# Fitting a Nanobody Along a Strand Edge

The binder covers an exposed strand edge, a neighboring strand and turn, and the N-terminal stretch of its target, a gamma-butyrobetaine hydroxylase-like N-terminal domain-containing protein from Thiothrix.

Target: MQYAPTVRFEMTPIDITLNQKTRELLITWPGDEVHALSCEYLRVNSPSAEVRGHGPGQEKLQIGKEDVNIKGIEPVGHYAVQLTFDDNHDSGIYDWNLLYDLGKNMEQYWAEYLAKLEAAGYQRKAPGQVI

Starting nanobody: QVQLVESGGGLVQAGGSLRLSCAASGFTSGIIRMAWYRQAPGKQRELVAAIPDDDIPTYADFVKGRFTISRGNAKNTVYLQMNSLSVEDTAVYYCATILRLGPYYLRLYWGQGTQVTVSS

The predicted pose of the binder on its target:
């Protein structure tokens, strides 16, 4: 017998749409709440072991992802989607709770990511700046 | 247009059984990714069981082996066999699906629900 994660209706999306031109994943939640999550933001916060490591404190800073896009979206059960990025990263399974948390706290998490890049000496490129 | 219609609910004594059915119509192709949710009065709707397109079902912990989700011979129908029912299973049971409306567009659809009432 396999057990599903706890899923609550208020954390179940109404629809999920990728705009490949703007590189944003749009998620509409109950109550007309809409989150626009950039592909870069999703990529650098991937729940995969490649990004998160194998435990707390083992997260790996992702650099050079300014131009990444999503090329595949596949449902996993009724609780998540698997996102395939055009850098061939496909090991992240984003459950509904994670997606909501990422959208709700995007300003904070993005600022934290930018601070980590600065501390590591990495200068982000503008989208399409180098080509 | 997608429609989900649940049936099979009703009144049953504790320890009894019911079989819920969900019929889907109005979609163009593909295997239906179906789930059953339930909502008891004053509570939030919660996942009960899911059957994805690879037919490996999953269940909420409270099911404890009492319920079985299955797909019918017509791929547009799923069932929930509910055994050993108790009063705590009293709820409206909803069928739900995730449909792909385009290469990069997913939408969740819900039925209107069927009432299950378990008497002591």
């Amino acid at each position: 017998m396999q057990y599903a994660p706890t899923v609550r209706f208020e954390m179940t999306p109404i629809d999920i749409t990728l705009n490949q031109k703007t590189r944003e994943l749009l998620i509409t939640w109950p109550g007309d709440e809409v989150h626009a999550l950039s592909c870069e933001y999703l990529r650098v916060n991937s729940p995969s072991a490649e990004v998160r490591g194998h435990g707390p404190g083992q997260e790996k800073l992702q650099i050079g992802k300014e131009d990444v896009n999503i090329k595949g979206i596949e449902p996993v059960g009724h609780y998540a989607v698997q996102l395939t990025f055009d850098d061939n990263h496909d090991s992240g399974i984003y459950d509904w709770n994670l997606l909501y948390d990422l959208g709700k706290n995007m300003e904070q998490y993005w600022a934290e990511y930018l601070a980590k890049l600065e501390a590591a000496g990495y200068q982000r490129k503008a989208p399409g700046q180098v080509i | 247009q997608v429609q989900l219609v649940e049936s099979g609910g009703g009144l049953v004594q504790a320890g009894g059984s019911l079989r819920l059915s969900c019929a889907a119509s109005g979609f163009t192709s593909g295997i239906i990714r179906m789930a059953w949710y339930r909502q008891a009065p004053g509570k939030q709707r919660e996942l009960v069981a899911a059957i994805p397109d690879d037919d490996i079902p999953t269940y909420a912990d409270f099911v404890k082996g009492r319920f079985t989700i299955s797909r019918g011979n017509a791929k547009n129908t799923v069932y929930l066999q509910m055994n050993s029912l108790s009063v705590e299973d009293t709820a409206v049971y909803y069928c739900a699906t995730i449909l792909r409306l385009g290469p990069y567009y997913l939408r969740l659809y819900w039925g209107q629900g069927t009432q299950v009432t378990v008497s002591s």

Numbering is sequential along each chain, with no antibody scheme. The binder's CDR3 pairs backbone to backbone with target I14, I16 and L18, while its CDR1 lies near target P75 and H78. Every mutation is in the binder and is compared with the reference, the best design so far. Structures and rankings alike are computed, not measured, and reflect each variant's predicted interface.

## Around target H78 and the strand edge

Binder A35 rests against target H78, so what happens with A35W? The variant ranks far lower. The tryptophan finds no stable contact, the pose shifts, and binder R33 and I98 come away from target P75. There is probably too little room for its rings.

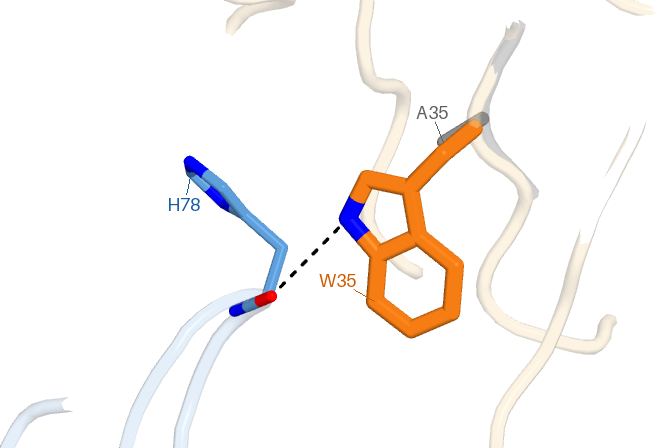
A35W beside target H78, with the old binder laid onto the new pose, the old side chain gray, the new one orange and the target blue. Each close-up shows one of several predicted models, with close polar atoms joined by dashes; the text goes by what most predictions agree on, which may be fewer bonds.

What about I98Q, where the isoleucine presses against target P75 and H78? This also ranks far lower, and the binder cannot be placed with confidence. A polar amide is likely a poor substitute for hydrocarbon against these rings.

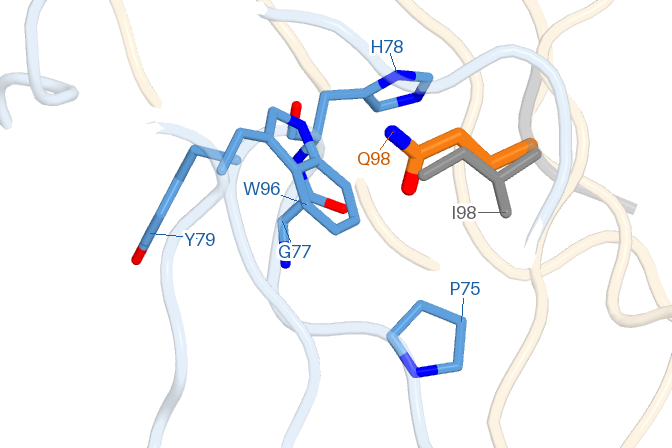
I98Q laid onto the earlier pose, with target P75, G77, H78, Y79 and W96.

Binder R107 lies against target D15 and forms a salt bridge with it. How does R107N fare? It falls far below the reference, with no reliable pose. Asparagine is shorter and neutral, so the loss may be one of reach, charge or both.

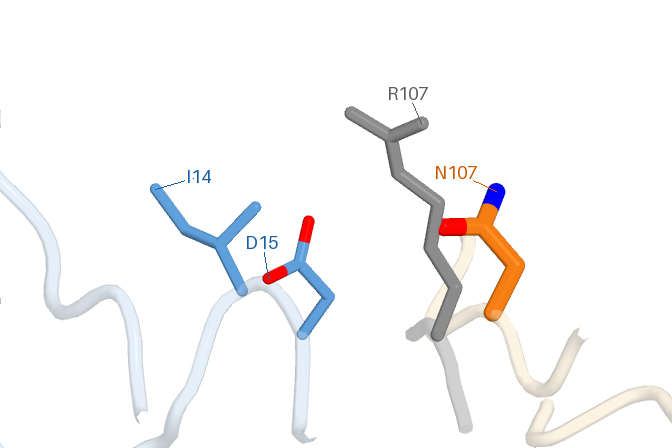
R107N laid onto the earlier pose, with target I14 and D15.

Next door, binder L106 shares a backbone hydrogen bond with target I16 and touches P75. What does L106M do? It ranks far lower and leaves the pose uncertain. Methionine is also hydrophobic, which suggests that leucine's branched shape matters.

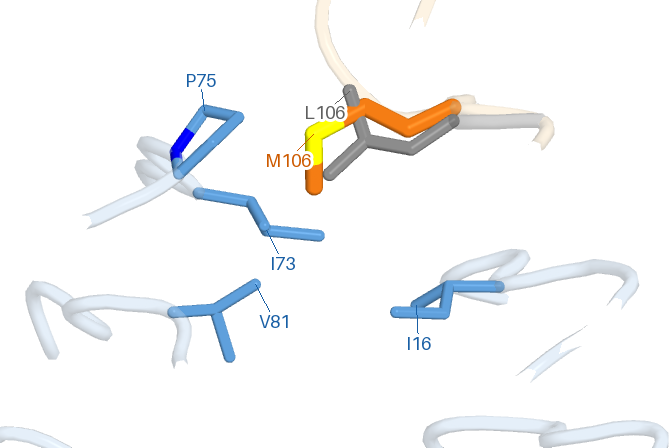
L106M with target I16, I73, P75 and V81.

Binder M34 only grazes target H78. Where does M34S land? Far lower, without a dependable pose. The contacts do not explain this, though the position usually faces a nanobody's core and may support CDR1 from within.

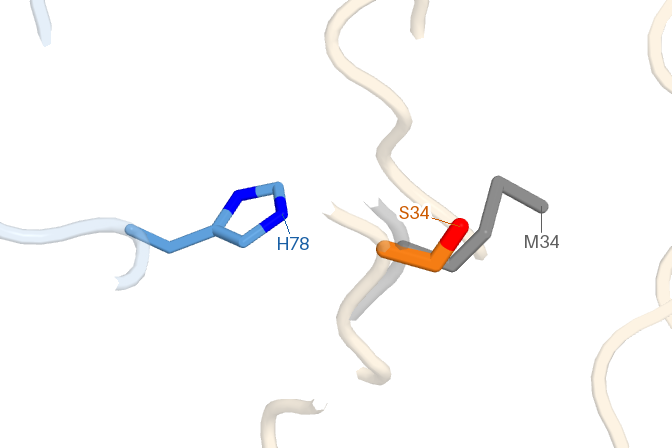
M34S laid onto the earlier pose, with target H78.

Back at the isoleucine on target P75 and H78, what comes of its isomer, I98L? The design ranks lower. Leucine holds no steady contact, although binder L108 gains packing on target T12 and I14. Even the location of the branch appears to matter.

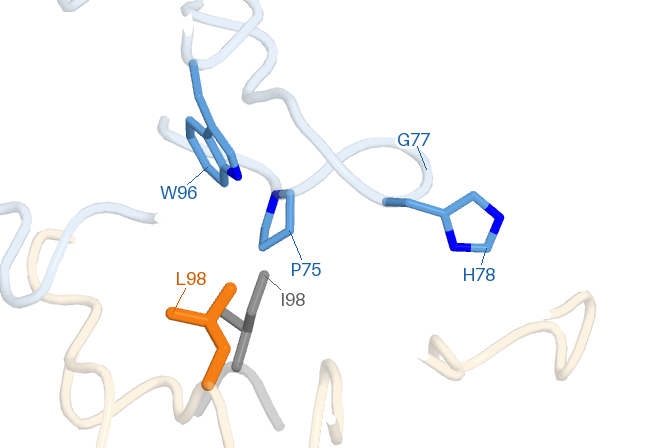
I98L with target P75, G77, H78 and W96.

The starting design is still the reference, and its Y105 leans on target D15. How does Y105H compare? It ranks higher and becomes the reference. Histidine hydrogen-bonds to target D15 and T17, so a compact ring with polar nitrogens seems to suit this face of the strand. The binder's framework also gains contacts, including Y37 on target F9 and a salt bridge from E46 to target R8.

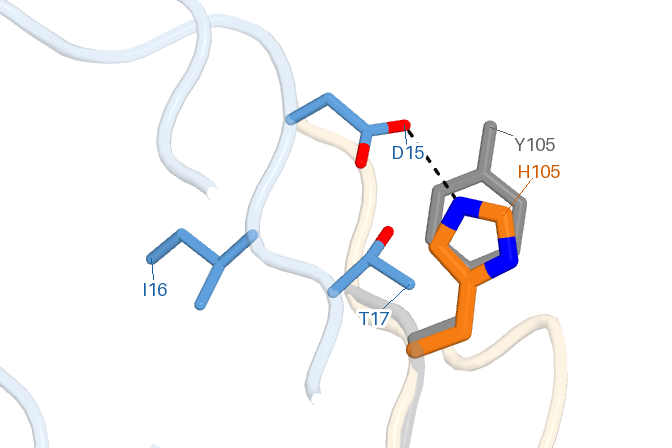
Y105H with target D15, I16 and T17.

## The target's I73 to H78 segment

With Y105H carried forward, what does A35H do at the alanine facing target H78? It ranks lower. Histidine still touches H78, but the framework loses its backbone bond to target F9 and its salt bridge with target R8. As with tryptophan, added bulk here plausibly disturbs how the whole binder sits.

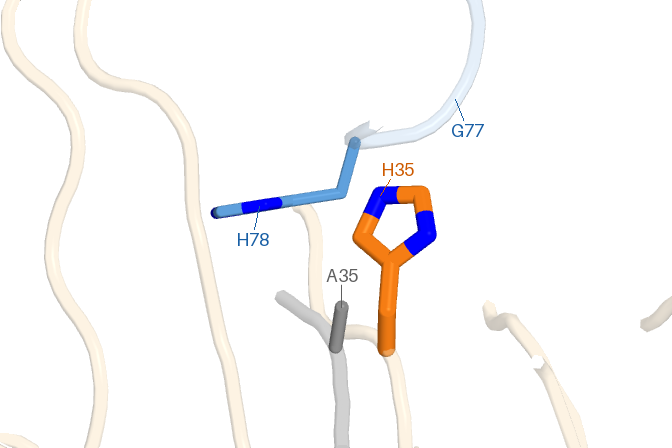
A35H with target G77 and H78.

In this reference, binder L106 bonds to the target I16 backbone and nestles against I73 and P75. What follows from L106W? A far lower ranking. Tryptophan keeps those contacts and adds target E74 and V81, but the pose moves and binder A35 and Y37 lose contacts with target H78. The extra local packing apparently costs the fit elsewhere.

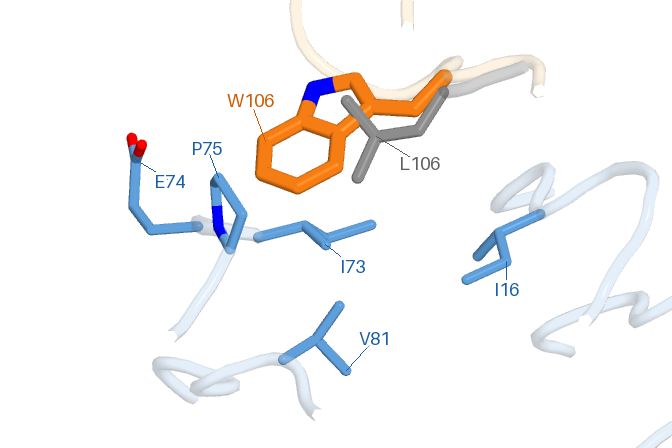
L106W with target I16, I73, E74, P75 and V81.

Binder R100 hydrogen-bonds to the target I73 backbone and pairs its charge with E74. How does R100Y rank? Far lower than the reference. Tyrosine retains the hydrogen bond and touches target P75, but the salt bridge disappears and the binder shifts, gaining some CDR3 contacts while losing others at target H78 and R8. The charge pair probably helps position the loop.

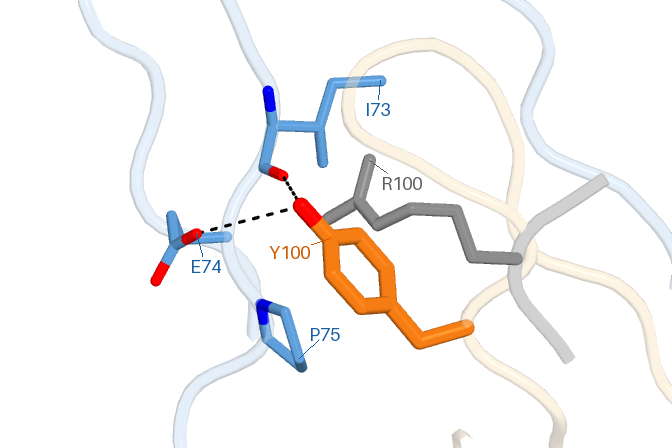
R100Y with target I73, E74 and P75.

Binder R33 lies over target P75 and H78. What happens when R33E reverses its charge? The variant ranks higher and takes over as the reference. Glutamate touches target G77 and hydrogen-bonds to the backbone of G77 and H78, whose amide groups likely suit a carboxylate better than an arginine. Elsewhere, binder Y37 gains a hydrogen bond to target W96 and binder L47 a backbone bond to target V7, while binder Q44 leaves target E10.

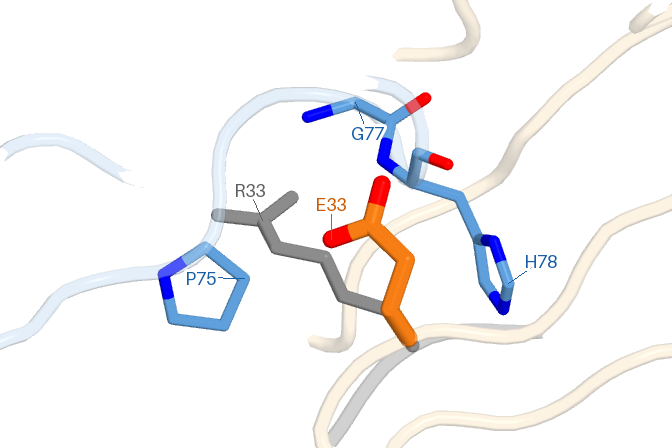
R33E with target P75, G77 and H78.

## The target's P13 patch and the rim at P75

The reference now carries R33E and Y105H. Its L108 sits against target P13, I14 and W96, with a backbone bond to I14. What is the effect of L108N? It ranks far lower. Asparagine keeps the I14 contacts and hydrogen-bonds to the P13 backbone, but no longer packs against P13 or W96. The new bond seems a poor exchange for nonpolar contact.

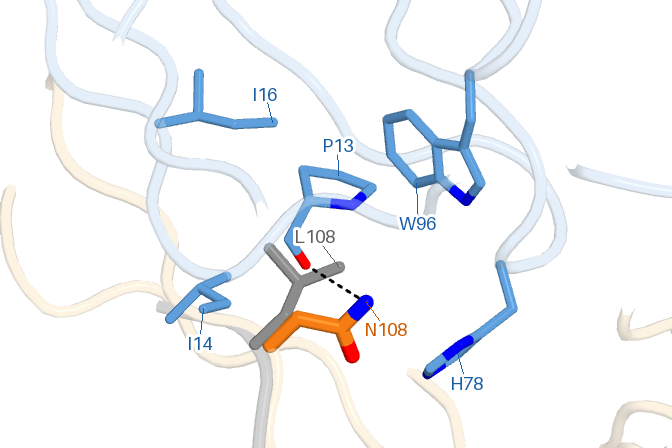
L108N with target P13, I14, I16, H78 and W96.

Over in CDR1, binder I32 touches target P75. How does I32W do? It comes out lower. Tryptophan makes no lasting contact, and neighboring binder E33 loses its hold on target G77. The large ring may unsettle the loop.

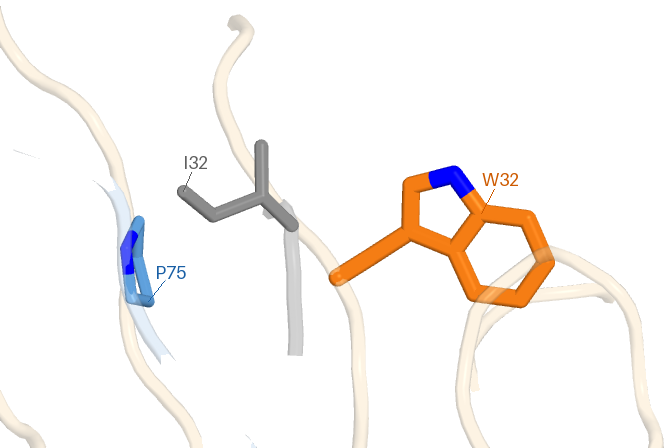
I32W with target P75.

What if L108R replaces the leucine on target P13, I14 and W96? The design ranks lower. Arginine lies along target T12 and I14 and bonds to the P13 and I14 backbones, but misses W96, and binder E33 loses target G77. Its long stem may partly stand in for leucine, which would explain a milder drop than with asparagine.

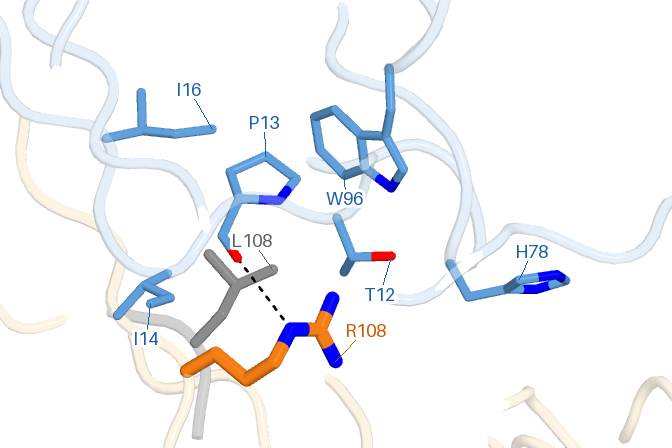
L108R with target T12, P13, I14, I16, H78 and W96.

And L108I, at the same patch? It ranks about level, so the reference keeps leucine. Isoleucine preserves the backbone bond and the packing on target P13 and I14, and touches I16 instead of W96. Some binder contacts with target H78 lapse, but a hydrocarbon of equal size seems to serve.

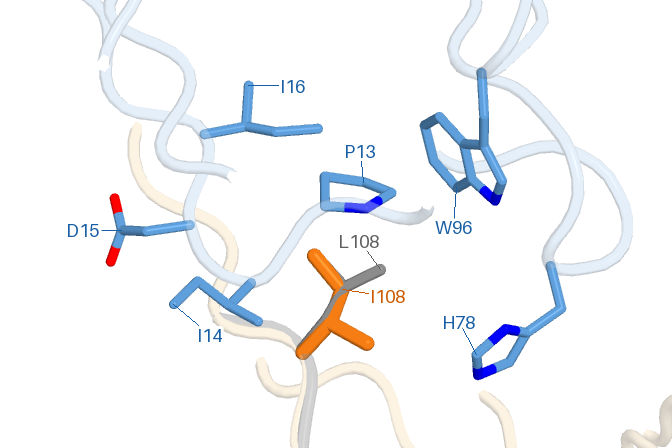
L108I with target P13, I14, D15, I16, H78 and W96.

How about L108V, which brings one carbon fewer to target P13, I14 and W96? It ranks far lower. Only the backbone bond to I14 remains at this position, and binder I32 and Y37 lose packing too. Valine is probably too short to reach the patch.

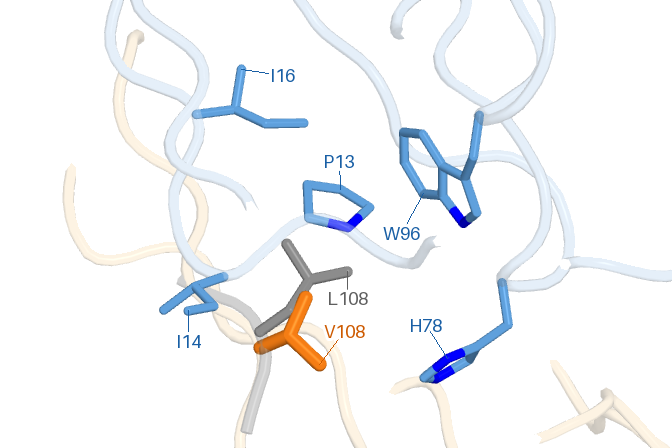
L108V with target P13, I14, I16, H78 and W96.

## The whole interface

The best design carries R33E and Y105H. It ranks far higher than the start, and its interface is predicted with confidence.

Final nanobody: QVQLVESGGGLVQAGGSLRLSCAASGFTSGIIEMAWYRQAPGKQRELVAAIPDDDIPTYADFVKGRFTISRGNAKNTVYLQMNSLSVEDTAVYYCATILRLGPYHLRLYWGQGTQVTVSS

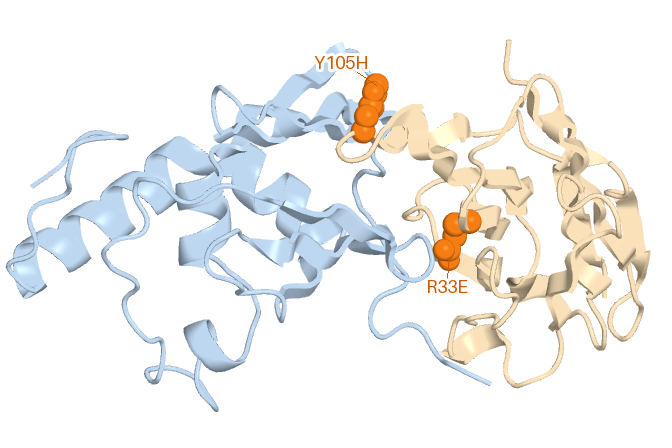
The final complex, with the target pale blue, the binder pale orange, and the side chains of binder E33 and H105 as orange spheres.

So what does this target want? The predictions favor a CDR3 whose residues 104, 106 and 108 pair with the target's strand edge, supported by framework and CDR2 contacts along the target's N-terminal stretch. Polar side chains do well where they have specific partners: histidine at binder 105 for target D15 and T17, glutamate at 33 for the target G77 and H78 backbone, and arginines at 100 and 107 for target E74 and D15.

At the binder's nonpolar positions, the predictions favor a close match in shape: alanine at 35, isoleucine at 98, leucine at 106, and leucine or isoleucine at 108, with M34 retained. They disfavor bulky rings at 32, 35 and 106, losing either CDR3 salt bridge, polar side chains at 98 or 108, and a shorter one at 108.